# A helical minibinder against Hafnia LexA

A tyrosine projects from a helix of the Hafnia LexA repressor, offering a binder both an aromatic face and a hydroxyl. Around it lie a glutamate, a tryptophan and loops rich in aliphatic side chains. Structures and binding effects here are all predictions from modelled interfaces, and none is measured.

Target: MQELTKQQRAVLNVITSYIQRNGISPTVSEISEAMGFKSPNSATLHLKALKKKGAIAIRDRTSRSITVIDGGNSPLCIPSVNDSNYWFDGVFQHRRYERDVYRSLELAGVIVDVKASHVENKT

Starting binder, 89 residues: SDELISREEFAELVEDIIFELVEVAREKAKEKGLDEEETLREVLLSLLREFIRIIKEMLKKGNPTYKDLKNVAEFMKNLVKEVIDRMAQ

In silico complex, binder last:
């Protein structure tokens, strides 16, 4: 995980605490109020930085869509079985789909990297 | 229910089931005090492979129902829990 600045960590803590208490994502305005920012633009900039460092996920144009990613990994995004990449001549390419699902799990930090697991212990 | 599902609904349900399998595995590994990332790797690598093979067979048959997917989801969730229970022994 990329190192977070002190203020980026504080924003992340606000988001985490809000979700724990309320069960839903805070809005940009709510983060701004909790942090004492004078402008919502400050909250937006910190959210962009947190997203870029892999600490949160945000859905475009979706209110209350912030998810905290433990360890700063990408959000878990499972590919659609309908994606044209998985269909050739009307045949579902299940091995390609499987590979991409595992890659998504690795990028999201759900499972450890195969090479990292092999180096740390013999499996 | 037994009603046929659209291709869009099928894709959404498959994605939901994979999310559920991950969450069931995570919660069970935590309950048993196992390292979550390592446990999930061991469990999910094989069990998602089997799930995806089942999905392939459903797509080949061409008319999956909501009940078919629900039954597969319940079977896979129970298998995840059982495998993790054995790992904790």

The binder's first helix lies along the target loop from L76 to N82, and its second crosses target Y102. Each mutant is compared with the template, the best design so far.

## The second helix at Y102

The first mutant swaps L to F at position 45, R to H at 49, R to H at 53 and K to L at 56. The predicted outcome is a large loss of binding, with no reliable pose. In the template, binder L45 rests on target Y102, R49 forms a salt bridge with target E98, K56 lies against target F92 and H94, and R53 only grazes H94. Histidine is shorter than arginine and mostly neutral, so it probably cannot keep the bridge, though no swap is isolated.

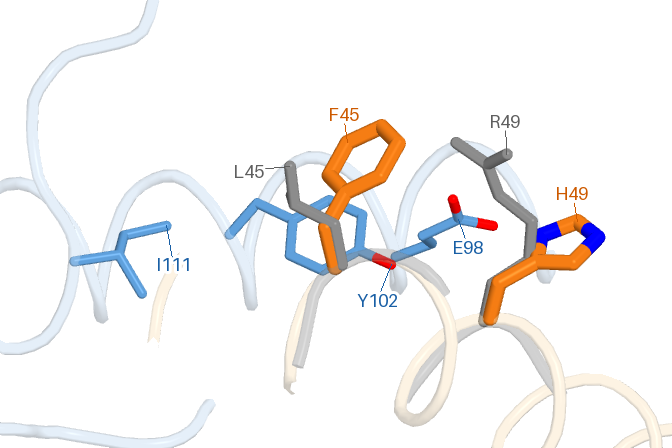
R to H at 49 and L to F at 45, overlaid on the template pose, with old side chains gray, new ones orange and target E98, Y102 and I111 blue. These views use one predicted model apiece and draw its polar contacts as dashes; some don't hold up in repeat predictions, and the text doesn't count them.

## The I78 loop and its neighbors

Relative to the template, F to W at position 10 greatly weakens the predicted association. Binder F10 sits against target V81, while the mutant has no dependable placement. The larger indole may not fit where a phenyl ring does.

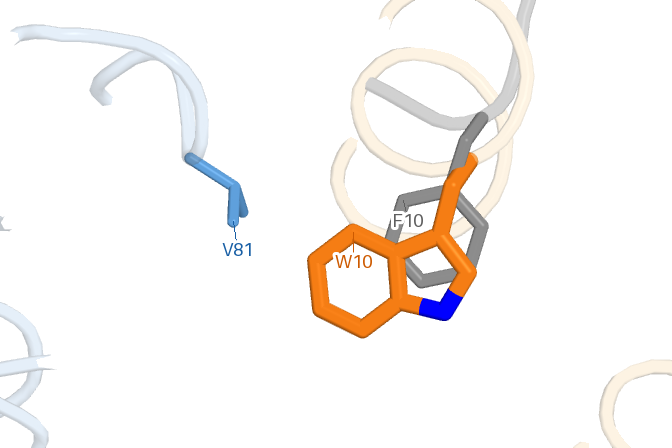
F to W at 10, beside target V81.

Following A to G at position 11, the binder is expected to bind more weakly. Alanine brushes target S80, V81 and N82, and glycine only the latter two. Binder V14 gains V81, but F10 loses it, and R7 gives up its side-chain hydrogen bond to N82. Glycine may loosen the helix that aligns these neighbors.

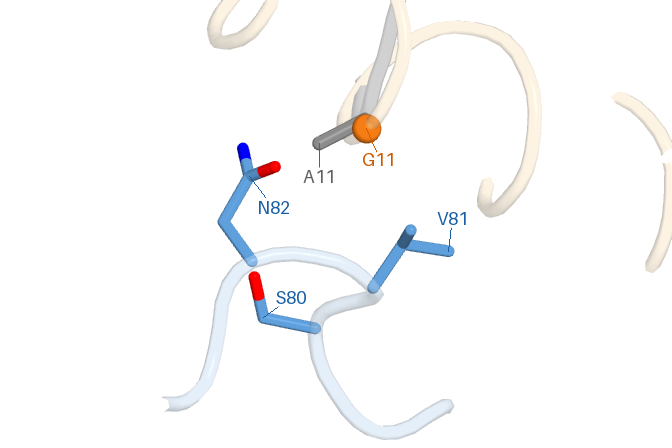
A to G at 11, near target S80, V81 and N82.

The outcome of L to Y at position 44, on the second helix, is a large predicted loss. The leucine lightly touches target Y102, L105, V110 and I111, and the mutant finds no convincing pose. This mostly greasy pocket may lack room for a ring, or a partner for its hydroxyl.

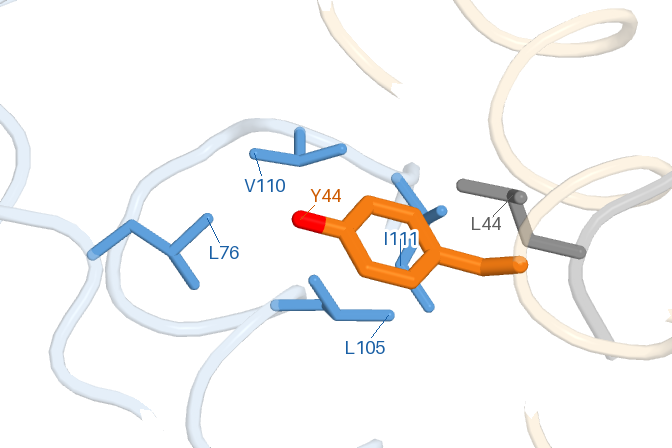
L to Y at 44, overlaid on the template pose, with target L76, L105, V110 and I111.

Against the template, E to Y at position 15 sharply weakens the modelled association. The glutamate lies against target I78, whereas the tyrosine mutant cannot be placed with confidence. A rigid ring plausibly crowds a loop that a flexible chain can follow.

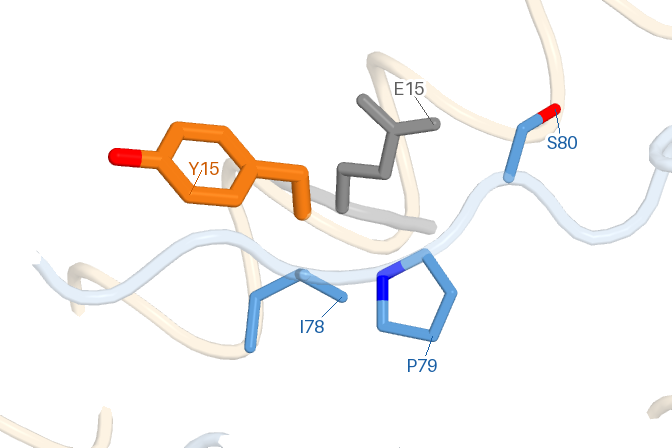
E to Y at 15, overlaid on the template pose, with target I78, P79 and S80.

After E to R at position 8, predicted binding is much weaker. Both residues merely graze target N82, so the contacts do not explain this response to reversing the charge.

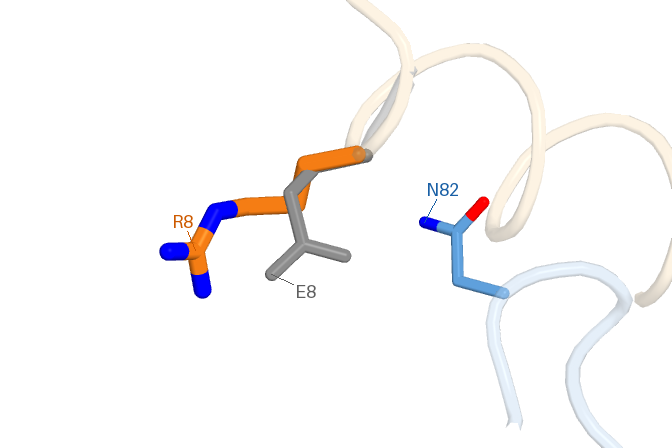
E to R at 8, near target N82.

The computed outcome of A to E at position 11 is a large loss of binding. Alanine only skims the target loop, while glutamate presses on its S80 and hydrogen-bonds to it. The new bond may not repay the cost of confining a charge there. Taken with the glycine mutant, this suggests a need for a small, helix-favoring residue.

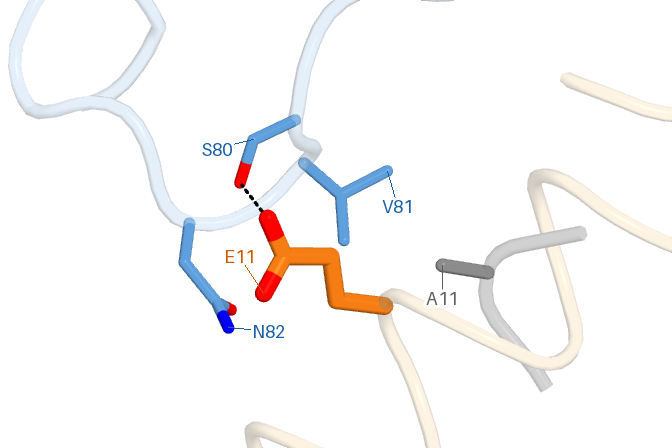
E in place of A at 11, with target S80, V81 and N82.

## The second helix and the G109 to V112 stretch

Relative to the template, S to P at position 46 strengthens the predicted association. Either residue makes only glancing contact with target Y102, and the changes appear elsewhere. Binder E37 and L45 settle against target I111, and E37 hydrogen-bonds to the backbone of target V112, while binder R41 loses its packing on I111 and L48 its packing on Y102. Proline often bends a helix, and may reseat this one. This mutant becomes the template.

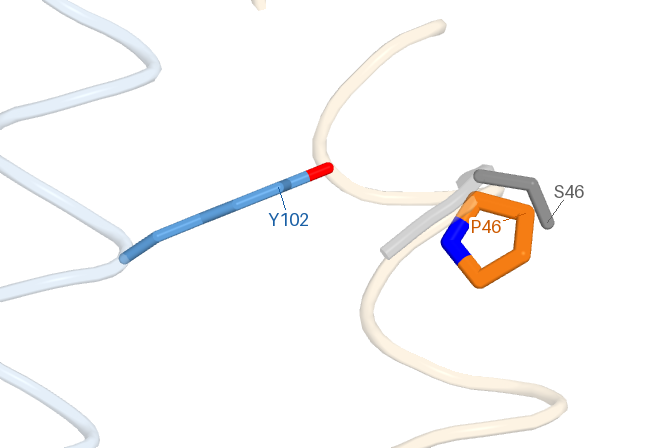
S to P at 46, near target Y102.

Following E to Q at position 15, K to R at 30, E to Q at 37 and L to G at 40, the binder is predicted to bind more strongly. Binder Q15 keeps its contact with target I78 and adds a hydrogen bond to that residue's backbone. Q37 still touches target V112 but gives up I111, and now bonds to the backbones of target S17 and G109 instead of V112. Glutamine can donate to backbone carbonyls, which charged glutamate cannot.

Position 30 has no lasting target contact either way. Binder L40 rests on target V110, whereas G40 just skims I111. Elsewhere, binder V22 gains target L76 and I52 loses target H94. No swap can be credited alone, and all four pass into the new template.

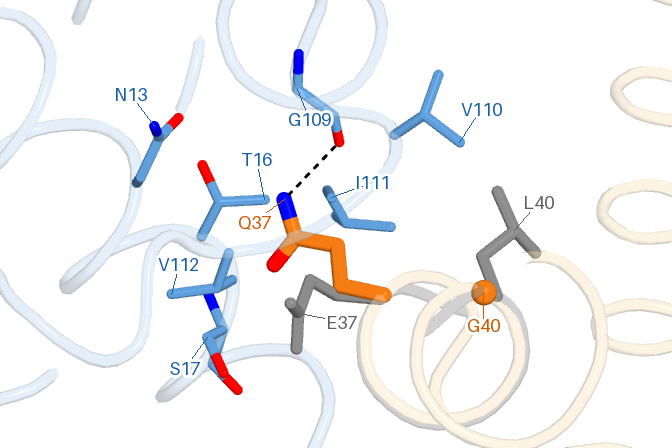
E to Q at 37 and L to G at 40, with the old binder overlaid on the new pose beside target N13, T16, S17 and G109 to V112.

## Away from the contact face

The outcome of L to M at position 13 is no real change in predicted binding. Neither side chain stays in touch with the target, which may explain the tolerance. Binder I52 regains target H94 and R41 loses target V114. The template keeps leucine.

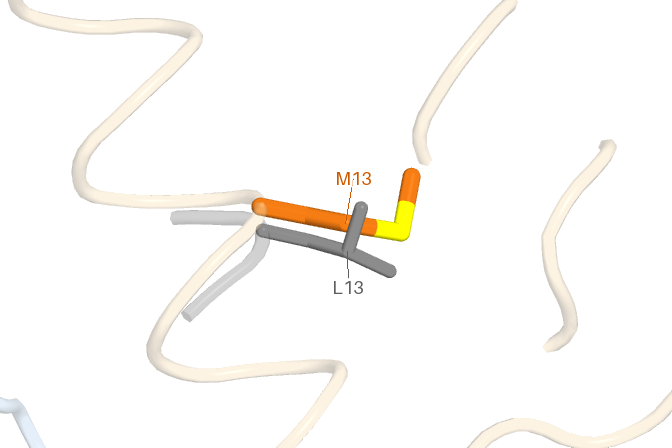
L to M at 13, with no target residue close enough to draw.

Compared with the template, D to R at position 68 leaves the modelled association about the same. Neither residue on this third helix engages the target, although binder R41 again slips off target V114. The swap is not kept.

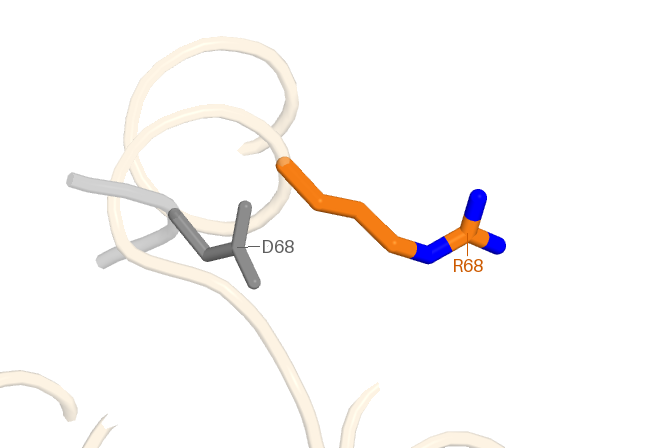
D to R at 68, with no target residue near enough to show.

## Along both contact helices

Following G to E at position 40, the binder is expected to bind more weakly. Glycine scarcely meets target I111, while glutamate lies against target V110. Binder I52 gains target V101, but F19 loses target I78. Since leucine also reaches V110 in an earlier template, the trouble may be charge on a nonpolar patch as much as size.

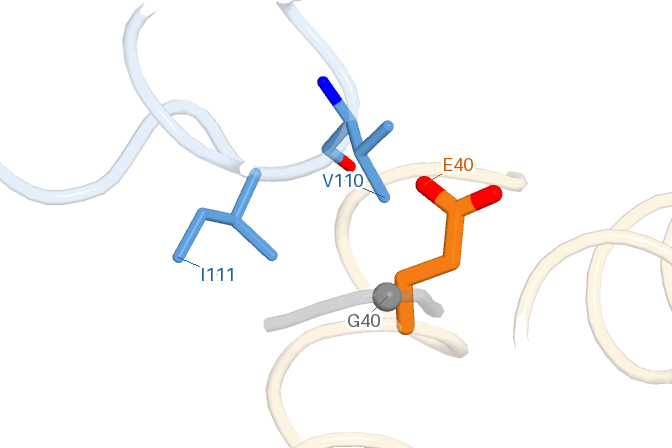
G to E at 40, beside target V110 and I111.

The next mutant carries F to L at position 10, V to M at 22, E to V at 36 and K to P at 56. Its predicted outcome is a large loss, without a trustworthy pose. In the template these positions cover target V81, L76 and V110, Q20, and F92 and H94, respectively. Proline could disrupt the helix and methionine could crowd valine's niche, but the effects cannot be separated.

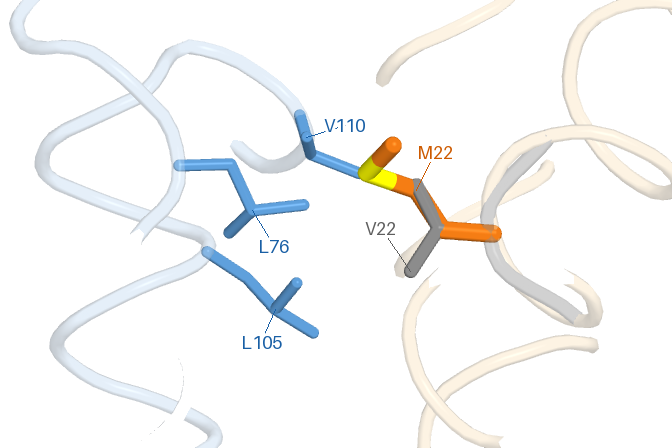
V to M at 22, overlaid on the template pose, with target L76, L105 and V110.

Relative to the template, E to L at position 8, Q to L at 15, F to Y at 19 and D to H at 35 greatly weaken the predicted association. No credible pose emerges. Leucine cannot make Q15's hydrogen bond to target I78, and tyrosine adds a hydroxyl where F19 meets target L76 and I78. Binder D35 lies against target Q20 and R21, bonding to the R21 backbone, while E8 only grazes target N82. Any of these swaps could contribute.

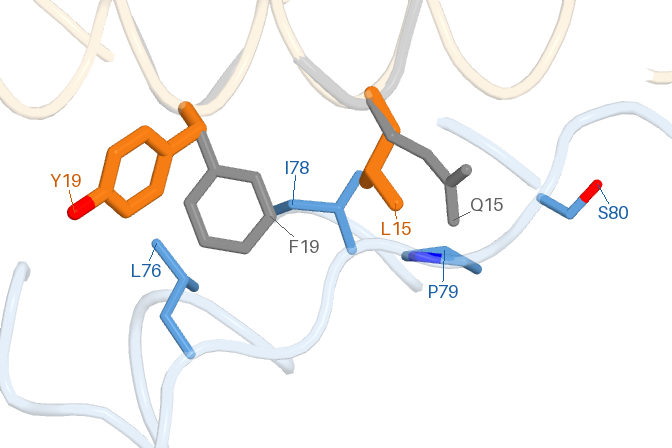
Q to L at 15 and F to Y at 19, overlaid on the template pose, with target L76, I78, P79 and S80.

With E to F at position 8, F to Y at 10, Q to V at 37 and K to E at 56, modelled binding is far weaker and the pose is uncertain. Valine cannot reproduce Q37's bonds to target S17 and G109. The other swaps add a ring near target N82, a hydroxyl by V81 and a negative charge by F92 and H94. The cause remains unresolved.

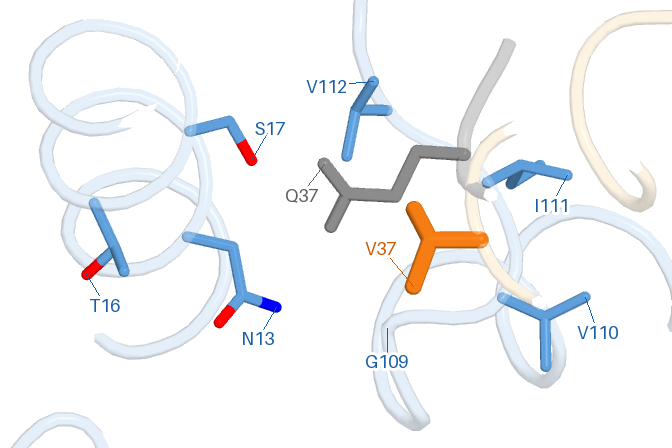
Q to V at 37, with target N13, T16, S17 and G109 to V112.

The outcome of R to L at position 7, L to A at 45, L to I at 48 and L to Y at 59 is a predicted loss of binding. Binder L7 touches target N82 and W87 but lacks arginine's hydrogen bonds to N82. A45 keeps target Y102 but loses I111, and Y59 keeps target W87 but loses F92. I48 stays a light contact. New packing by binder A11, Q15 and I52 on target N82, S80 and H94, respectively, apparently does not compensate.

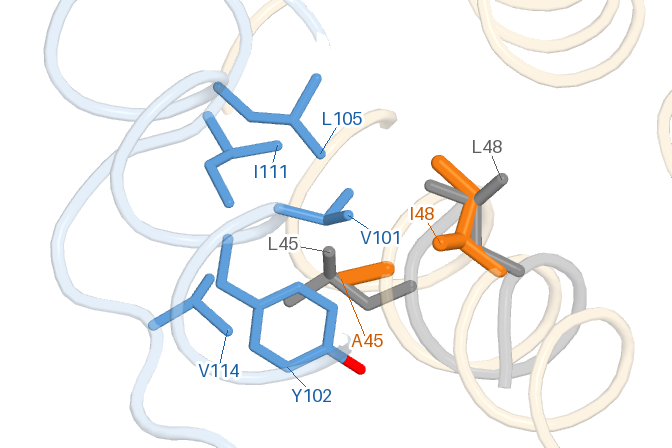
L to A at 45 and L to I at 48, with target V101, Y102, L105, I111 and V114.

## What this target wants

The best design combines Q15, R30, Q37, G40 and P46. It has a confidently modelled interface and is predicted to bind better than the starting design.

Final binder: SDELISREEFAELVQDIIFELVEVAREKAREKGLDEQETGREVLLPLLREFIRIIKEMLKKGNPTYKDLKNVAEFMKNLVKEVIDRMAQ

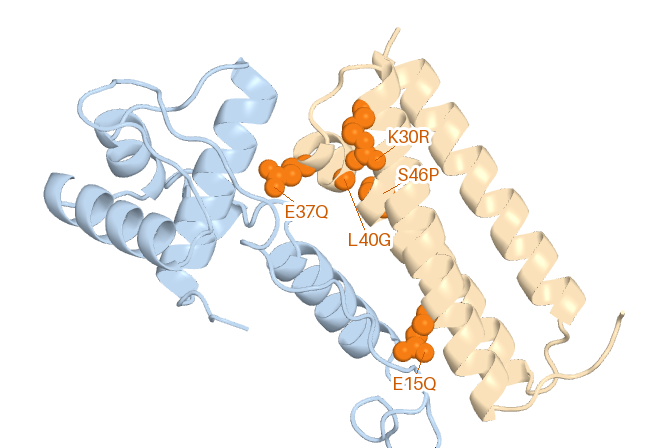
The final complex, with the target pale blue, the binder pale orange and side chains that differ from the start as orange spheres.

The predictions favor close-fitting nonpolar side chains on the target's greasy patches: binder F10 on V81, I18 and F19 around I78, V22 on L76 and V110, L45 on Y102 and I111, I52 on Y97, and L59 on W87 and F92. Polar partners accompany them, with binder R7 at N82, R49 at E98, D35 at R21, and glutamines at 15 and 37 bonding to target backbone. Binder K56 lends its long chain to F92 and H94. Many of these preferences rest on contacts or grouped swaps alone.

Single swaps support proline at 46, alanine at 11 and glycine over glutamate at 40, while positions 13 and 68 tolerate the changes tried. The predictions argue against larger aromatic side chains at 10, 15 and 44, glycine or glutamate at 11, and arginine at 8.